Side-chain preferences of a nanobody against a DUF4442 protein

The nanobody covers a surface formed mainly by β-strands on a DUF4442 domain-containing protein from Pseudomonadota, where nonpolar side chains lie among polar and charged ones. All structures and binding effects described here are model predictions, and experiments might show otherwise.

Target sequence: MSSFLAPYNRLRGIPFGRRLFSLGVGWRAPYFASIRPYVAEYRSGYAEVRIADRRAVRNHIGTVHAIALCNLAELCAGLVVDSLMPAQLRWIPQGMTVKYLRKASGTLTGKCHLDPSAVREGSVILPVQVFNAAGELVFEAAIDFYVSQRK

Starting nanobody: QVQLVETGGGLVQPGGSLRLSCTASGFDFYTYYMNWVRQAPGKGLEWLSGIMSIANLAYYADSVKGRFTISRDNAKNTLYLQMNSLQPDDTAVYFCAKGGTFGPDSHSLLNLQIWGQGTQVTVSS

Each chain is numbered sequentially, without an antibody numbering scheme. Mutations are always in the binder, and each variant is built on the best design so far, initially the starting one.

For T31W, Y33S and P104Y together, the model expects binding to fall. Originally T31 rests on target L101, Y33 grazes target Q129, and P104 sits against target Y46 and H113. The variant cannot be placed reliably, so crowding by the larger rings is only a possibility.

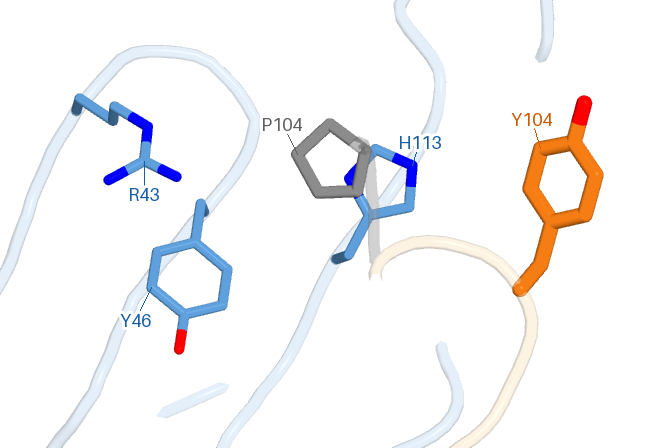
P104Y overlaid on the earlier pose near target R43, Y46 and H113, with the old side chain gray, the new one orange and target residues blue. Here and below, any dashes link polar atoms that lie close in one sampled model; the text counts only contacts that most of the models share.

Relative to the starting design, G103K in CDR3 weakens the predicted association. The glycine just reaches target H113, and the lysine variant has no dependable pose. A long, charged side chain may be awkward to accommodate here.

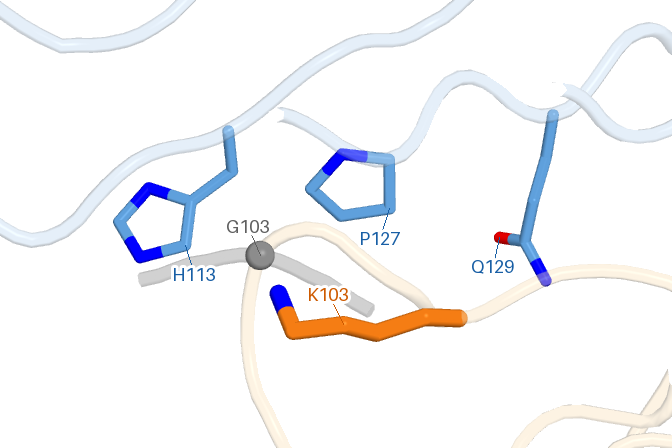
G103K overlaid on the earlier pose, with target H113, P127 and Q129.

With M52N in CDR2, the complex is predicted to form less readily. Methionine lies across target P127, Q129 and E140. The new contacts are uncertain, but the shorter, polar asparagine probably cannot cover the same patch.

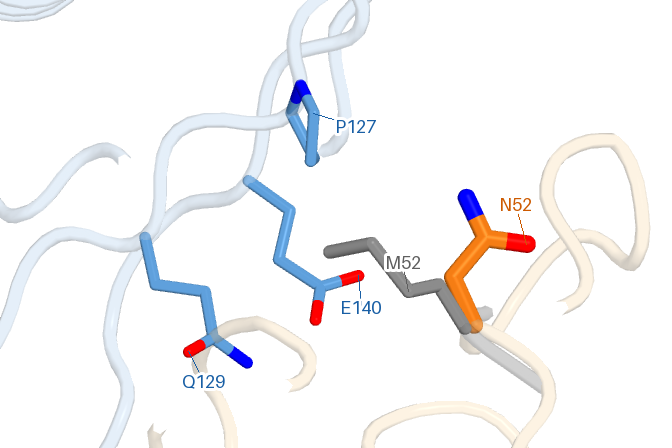
M52N overlaid on the earlier pose, with target P127, Q129 and E140.

When Y30D and G103V are present, the binder's hold is expected to loosen. Y30 only brushes target K99 and L101, as G103 does target H113. Without a credible pose for the variant, these light contacts do not explain the loss.

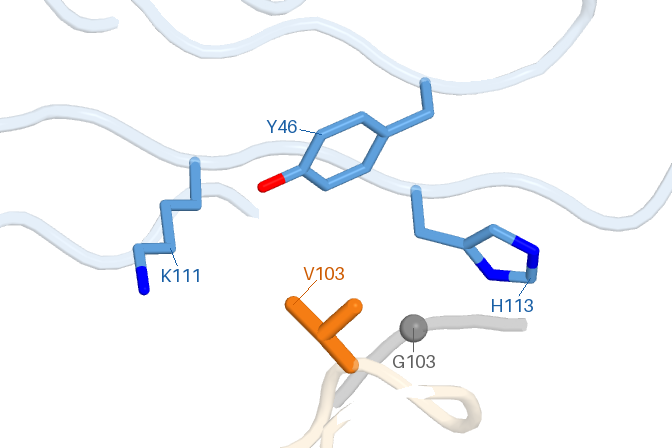
G103V beside target Y46, K111 and H113.

For T31L with L57Y, predicted binding falls. T31 meets target L101, while L57 nestles against target I125 and P127. Tyrosine may fit that nonpolar patch less well than leucine, although the variant's geometry is unresolved and either mutation could be responsible.

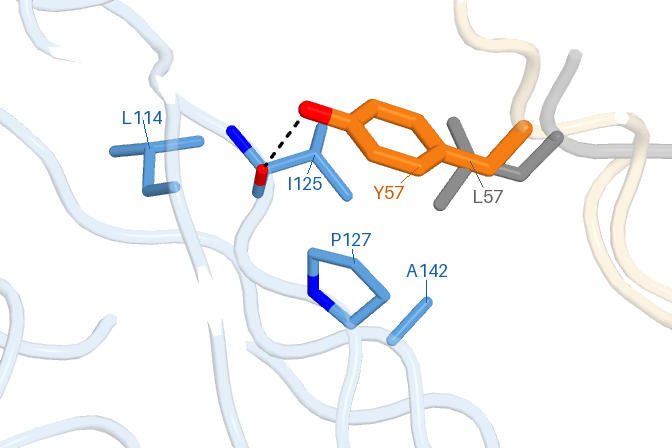
L57Y beside target L114, I125, P127 and A142.

Compared with the starting design, F102T weakens the modelled association. This CDR3 phenylalanine lies on target H113 and P127 and makes a backbone hydrogen bond with target Q129. No trustworthy pose emerges with threonine, which plausibly offers too little surface to replace the ring.

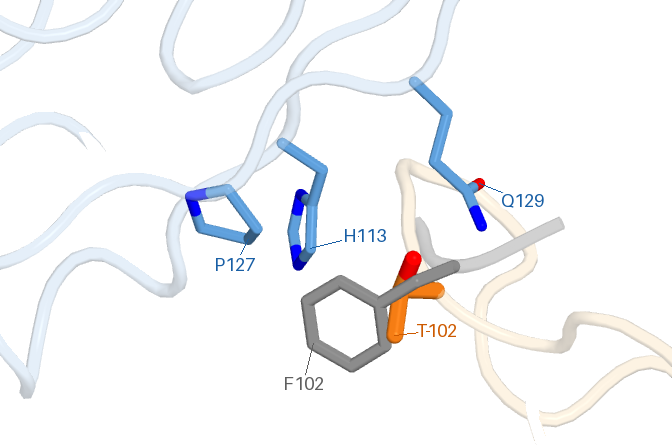
F102T overlaid on the earlier pose, with target H113, P127 and Q129.

After S53Y and T101A, the modelled complex forms less readily. S53 originally hydrogen-bonds to target K99, and T101 leans on target F131. The new arrangement is uncertain, but tyrosine could crowd the first site and alanine could underfill the second.

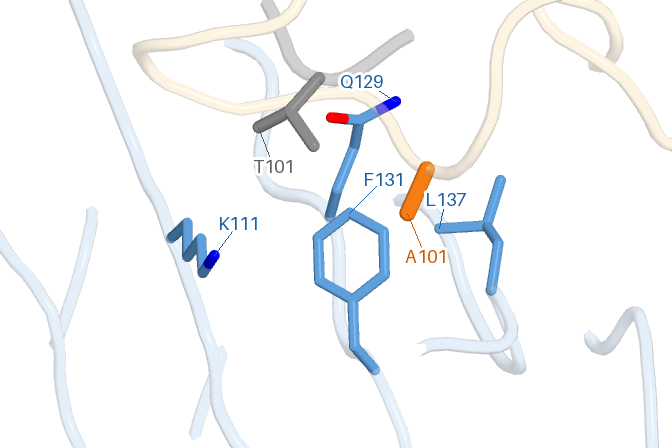
T101A overlaid on the earlier pose, with target K111, Q129, F131 and L137.

With T31W and F102Q in place, the predicted hold loosens. The threonine next to target L101 gives way to a bulky ring, and the ring on target H113 and P127 to a flexible amide. Either could contribute, and the model settles on no clear binding mode.

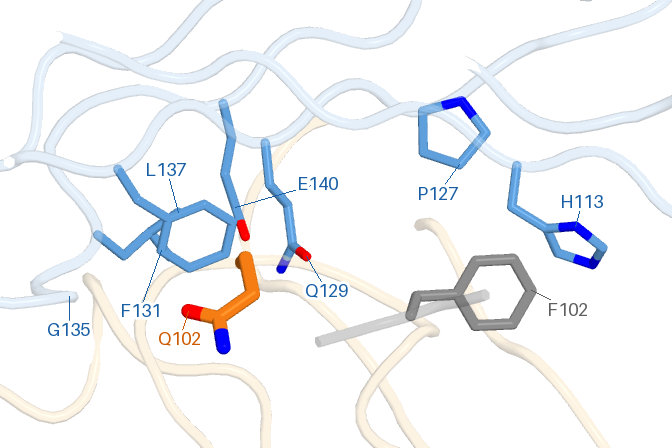
F102Q overlaid on the earlier pose, with target residues including H113, P127 and Q129.

For G100L, the model expects weaker binding. This CDR3 glycine makes only glancing contact with target Q129, and the leucine variant cannot be positioned with confidence. The cause may lie in loop shape, since the contacts explain little.

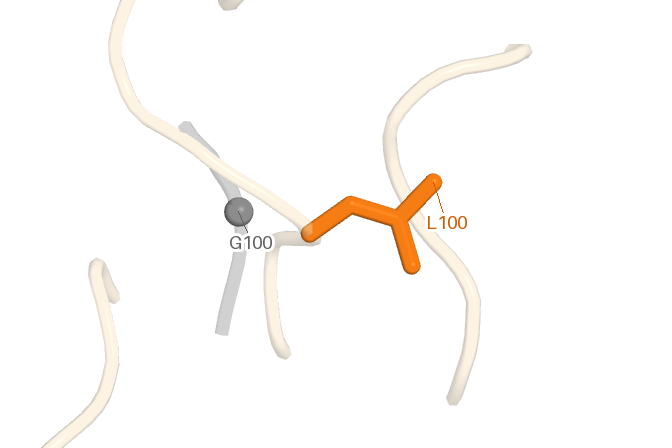
G100L, with no target residue close enough to be drawn.

Relative to the starting design, G103P weakens the computed association. Proline restricts the backbone where glycine skirts target H113, which may distort CDR3, though there is no reliable pose to confirm this.

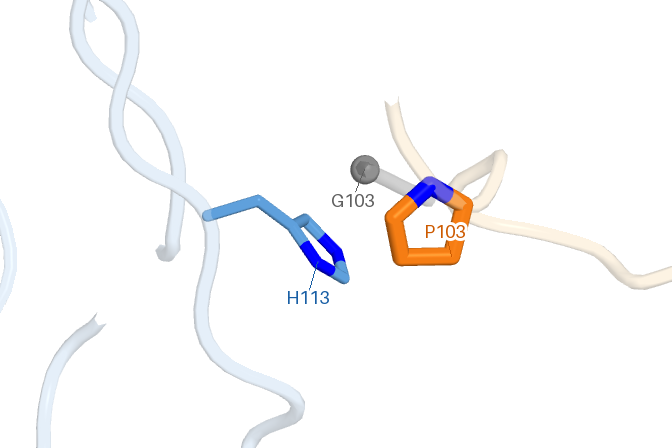
G103P beside target H113.

With M52Y, I54K and L57V, the complex is expected to form less readily. I54 sits against target T97, V98, K99, E140, A141 and A142, while M52 and L57 both meet target P127. Burying a lysine near target K99 could be costly, but the variant's placement is doubtful and the mutations cannot be separated.

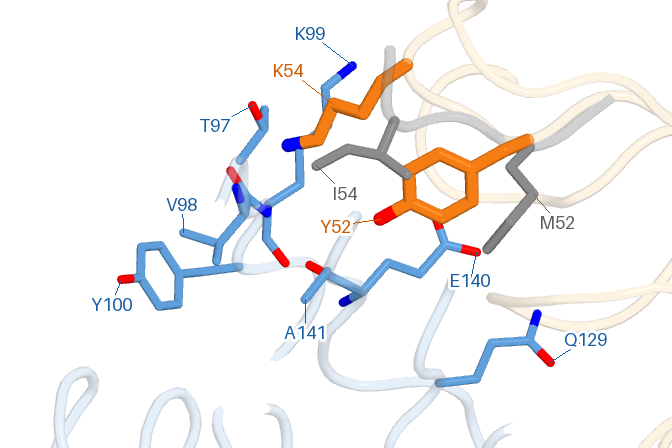
I54K and M52Y overlaid on the earlier pose, with target residues including T97, K99, Q129 and E140.

With G103D alone, the hold is predicted to slacken. Aspartate adds bulk and charge where glycine lightly met target H113, and no convincing pose results. The starting design remains the best design so far.

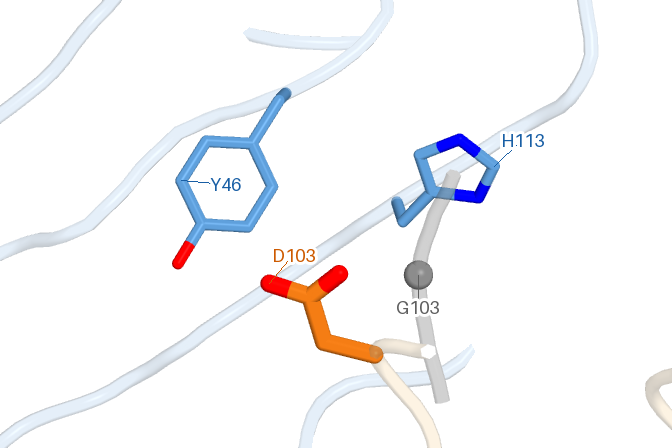
G103D beside target Y46 and H113.

For I54V combined with G103D, the model expects binding to stay about the same. Valine keeps the isoleucine's contacts and adds a backbone hydrogen bond with target E140, while D103 now rests on target Y46. Hydrogen bonds also appear from binder T31, S53 and T101 to target R102, E140 and Q129, respectively. Since G103D alone is unfavorable, valine appears to offset its cost. The pair is not carried forward.

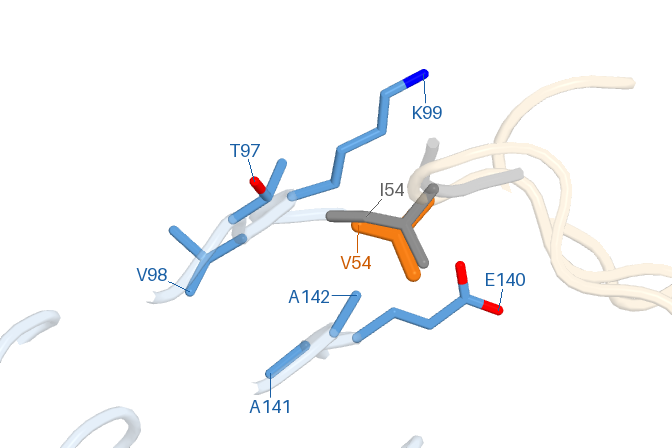
I54V among target T97, V98, K99, E140, A141 and A142.

Relative to the starting design, Y30D with S53N strengthens the predicted association. D30 gives up the tyrosine's faint contacts with target K99 and L101. N53 merely brushes target K99 and E140, whereas serine hydrogen-bonded to that lysine, and binder M52 loses contact with target E140. These losses do not explain the gain, and neither mutation can be credited alone. Both are kept in the new best design so far.

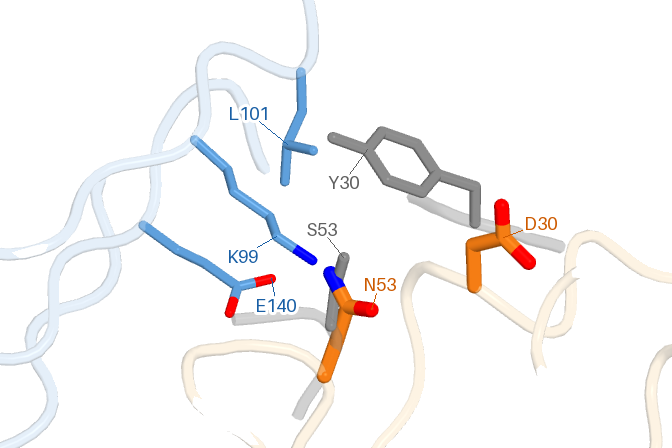
S53N and Y30D near target K99, L101 and E140.

Upon adding I54V to that design, the complex is predicted to form more readily. In this background, isoleucine and valine alike cover target T97 to K99 and E140 to A142, with a backbone hydrogen bond to E140. The differences lie elsewhere: binder T31 and Y32 gain hydrogen bonds to target R102, M52 regains target E140, and F102 leaves target H113. Valine, also β-branched but one carbon smaller, may let the neighboring loops seat better. It is carried forward.

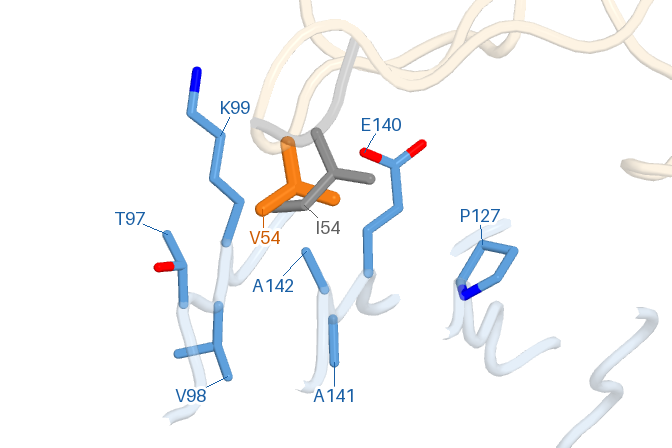
I54V with target T97 to K99, P127 and E140 to A142.

With Y32Q, N53S and F102Y added, the hold is expected to tighten. Q32 lacks the tyrosine's hydrogen bond to target R102, and T31 loses its own. S53 keeps the backbone bond that N53 now makes with target E140 and adds a hydrogen bond to target K99. Y102 lies on target H113 and P127, where phenylalanine lay on P127 and Q129, and retains the backbone bond with Q129. Binder M52 gains target Q129 and Y59 gains target P127, although framework D62 approaches the like-charged target D115. Broader packing may outweigh the losses, and all three mutations are kept.

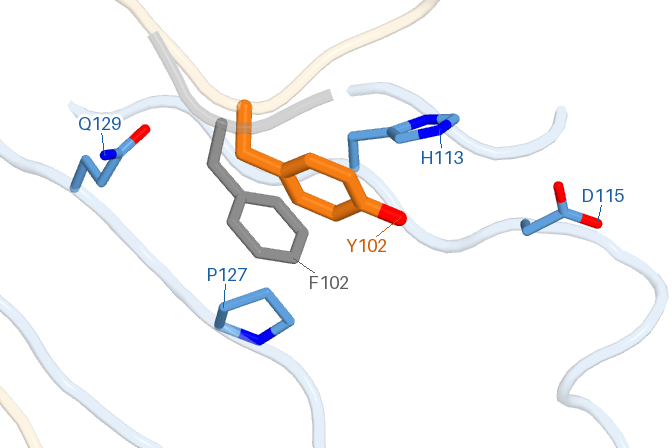
F102Y beside target H113, D115, P127 and Q129.

For D30S, T31S and Y102F, the model expects binding to fall below that of the best design so far. Position 30 trades a marginal contact with target K99 for one with target L101. S31, lacking threonine's methyl group, only skims target L101 and L137 instead of resting on the former. F102 shifts from target H113 toward Q129, and binder Y59 loses target P127. Thinner packing at several sites may account for the decline, and none of these mutations is kept.

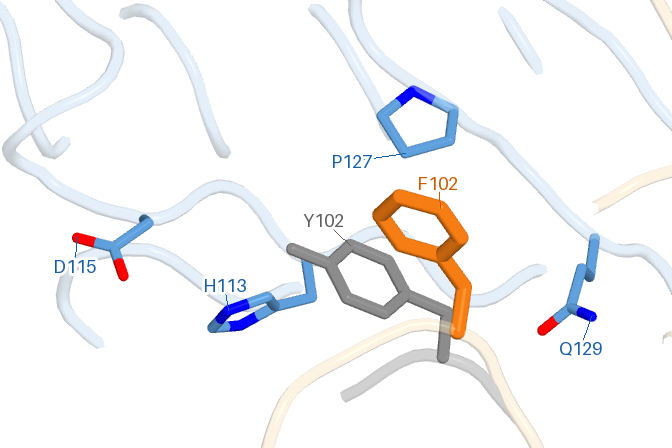
Y102F beside target H113, D115, P127 and Q129.

The best design overall carries Y30D, Y32Q, I54V and F102Y, with serine back at position 53. Its interface is modelled with confidence, and it is predicted to bind far better than the starting design.

Final nanobody: QVQLVETGGGLVQPGGSLRLSCTASGFDFDTQYMNWVRQAPGKGLEWLSGIMSVANLAYYADSVKGRFTISRDNAKNTLYLQMNSLQPDDTAVYFCAKGGTYGPDSHSLLNLQIWGQGTQVTVSS

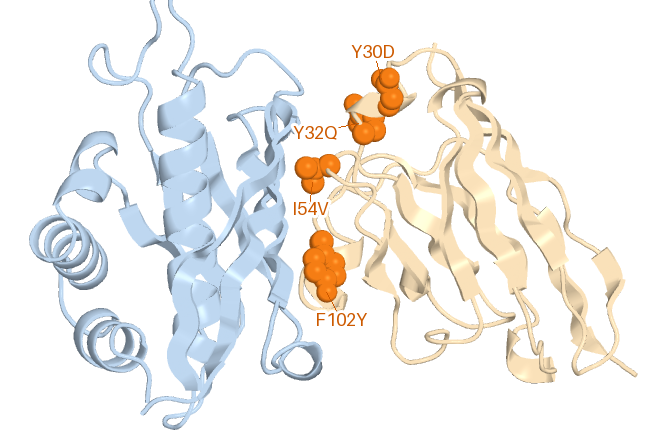
The whole final complex, with the target pale blue, the binder pale orange and side chains that differ from the start as orange spheres.

The predictions favor a binder that engages this target chiefly through CDR2 and CDR3. In CDR2, they favor a compact, nonpolar valine at 54 against the target's strands and methionine at 52 across target P127, Q129 and E140. Binder L57 and Y59 add cover around target P127, and a small polar residue suits position 53. In CDR3, they favor an aromatic ring at 102 over target H113 and P127, possibly tyrosine above phenylalanine, though that exchange is never isolated. Binder T101 on target F131, and P104 and H107 on target Y46, extend this patch. In CDR1, T31 stays on target L101, while hydrogen bonds to target R102 appear dispensable. The predictions argue against replacing the glycines at binder positions 100 and 103, and against short polar side chains at 52 or 102. Less certainly, because the evidence comes from combined mutations, they disfavor bulky residues at 31, 53, 57 and 104, and lysine at 54.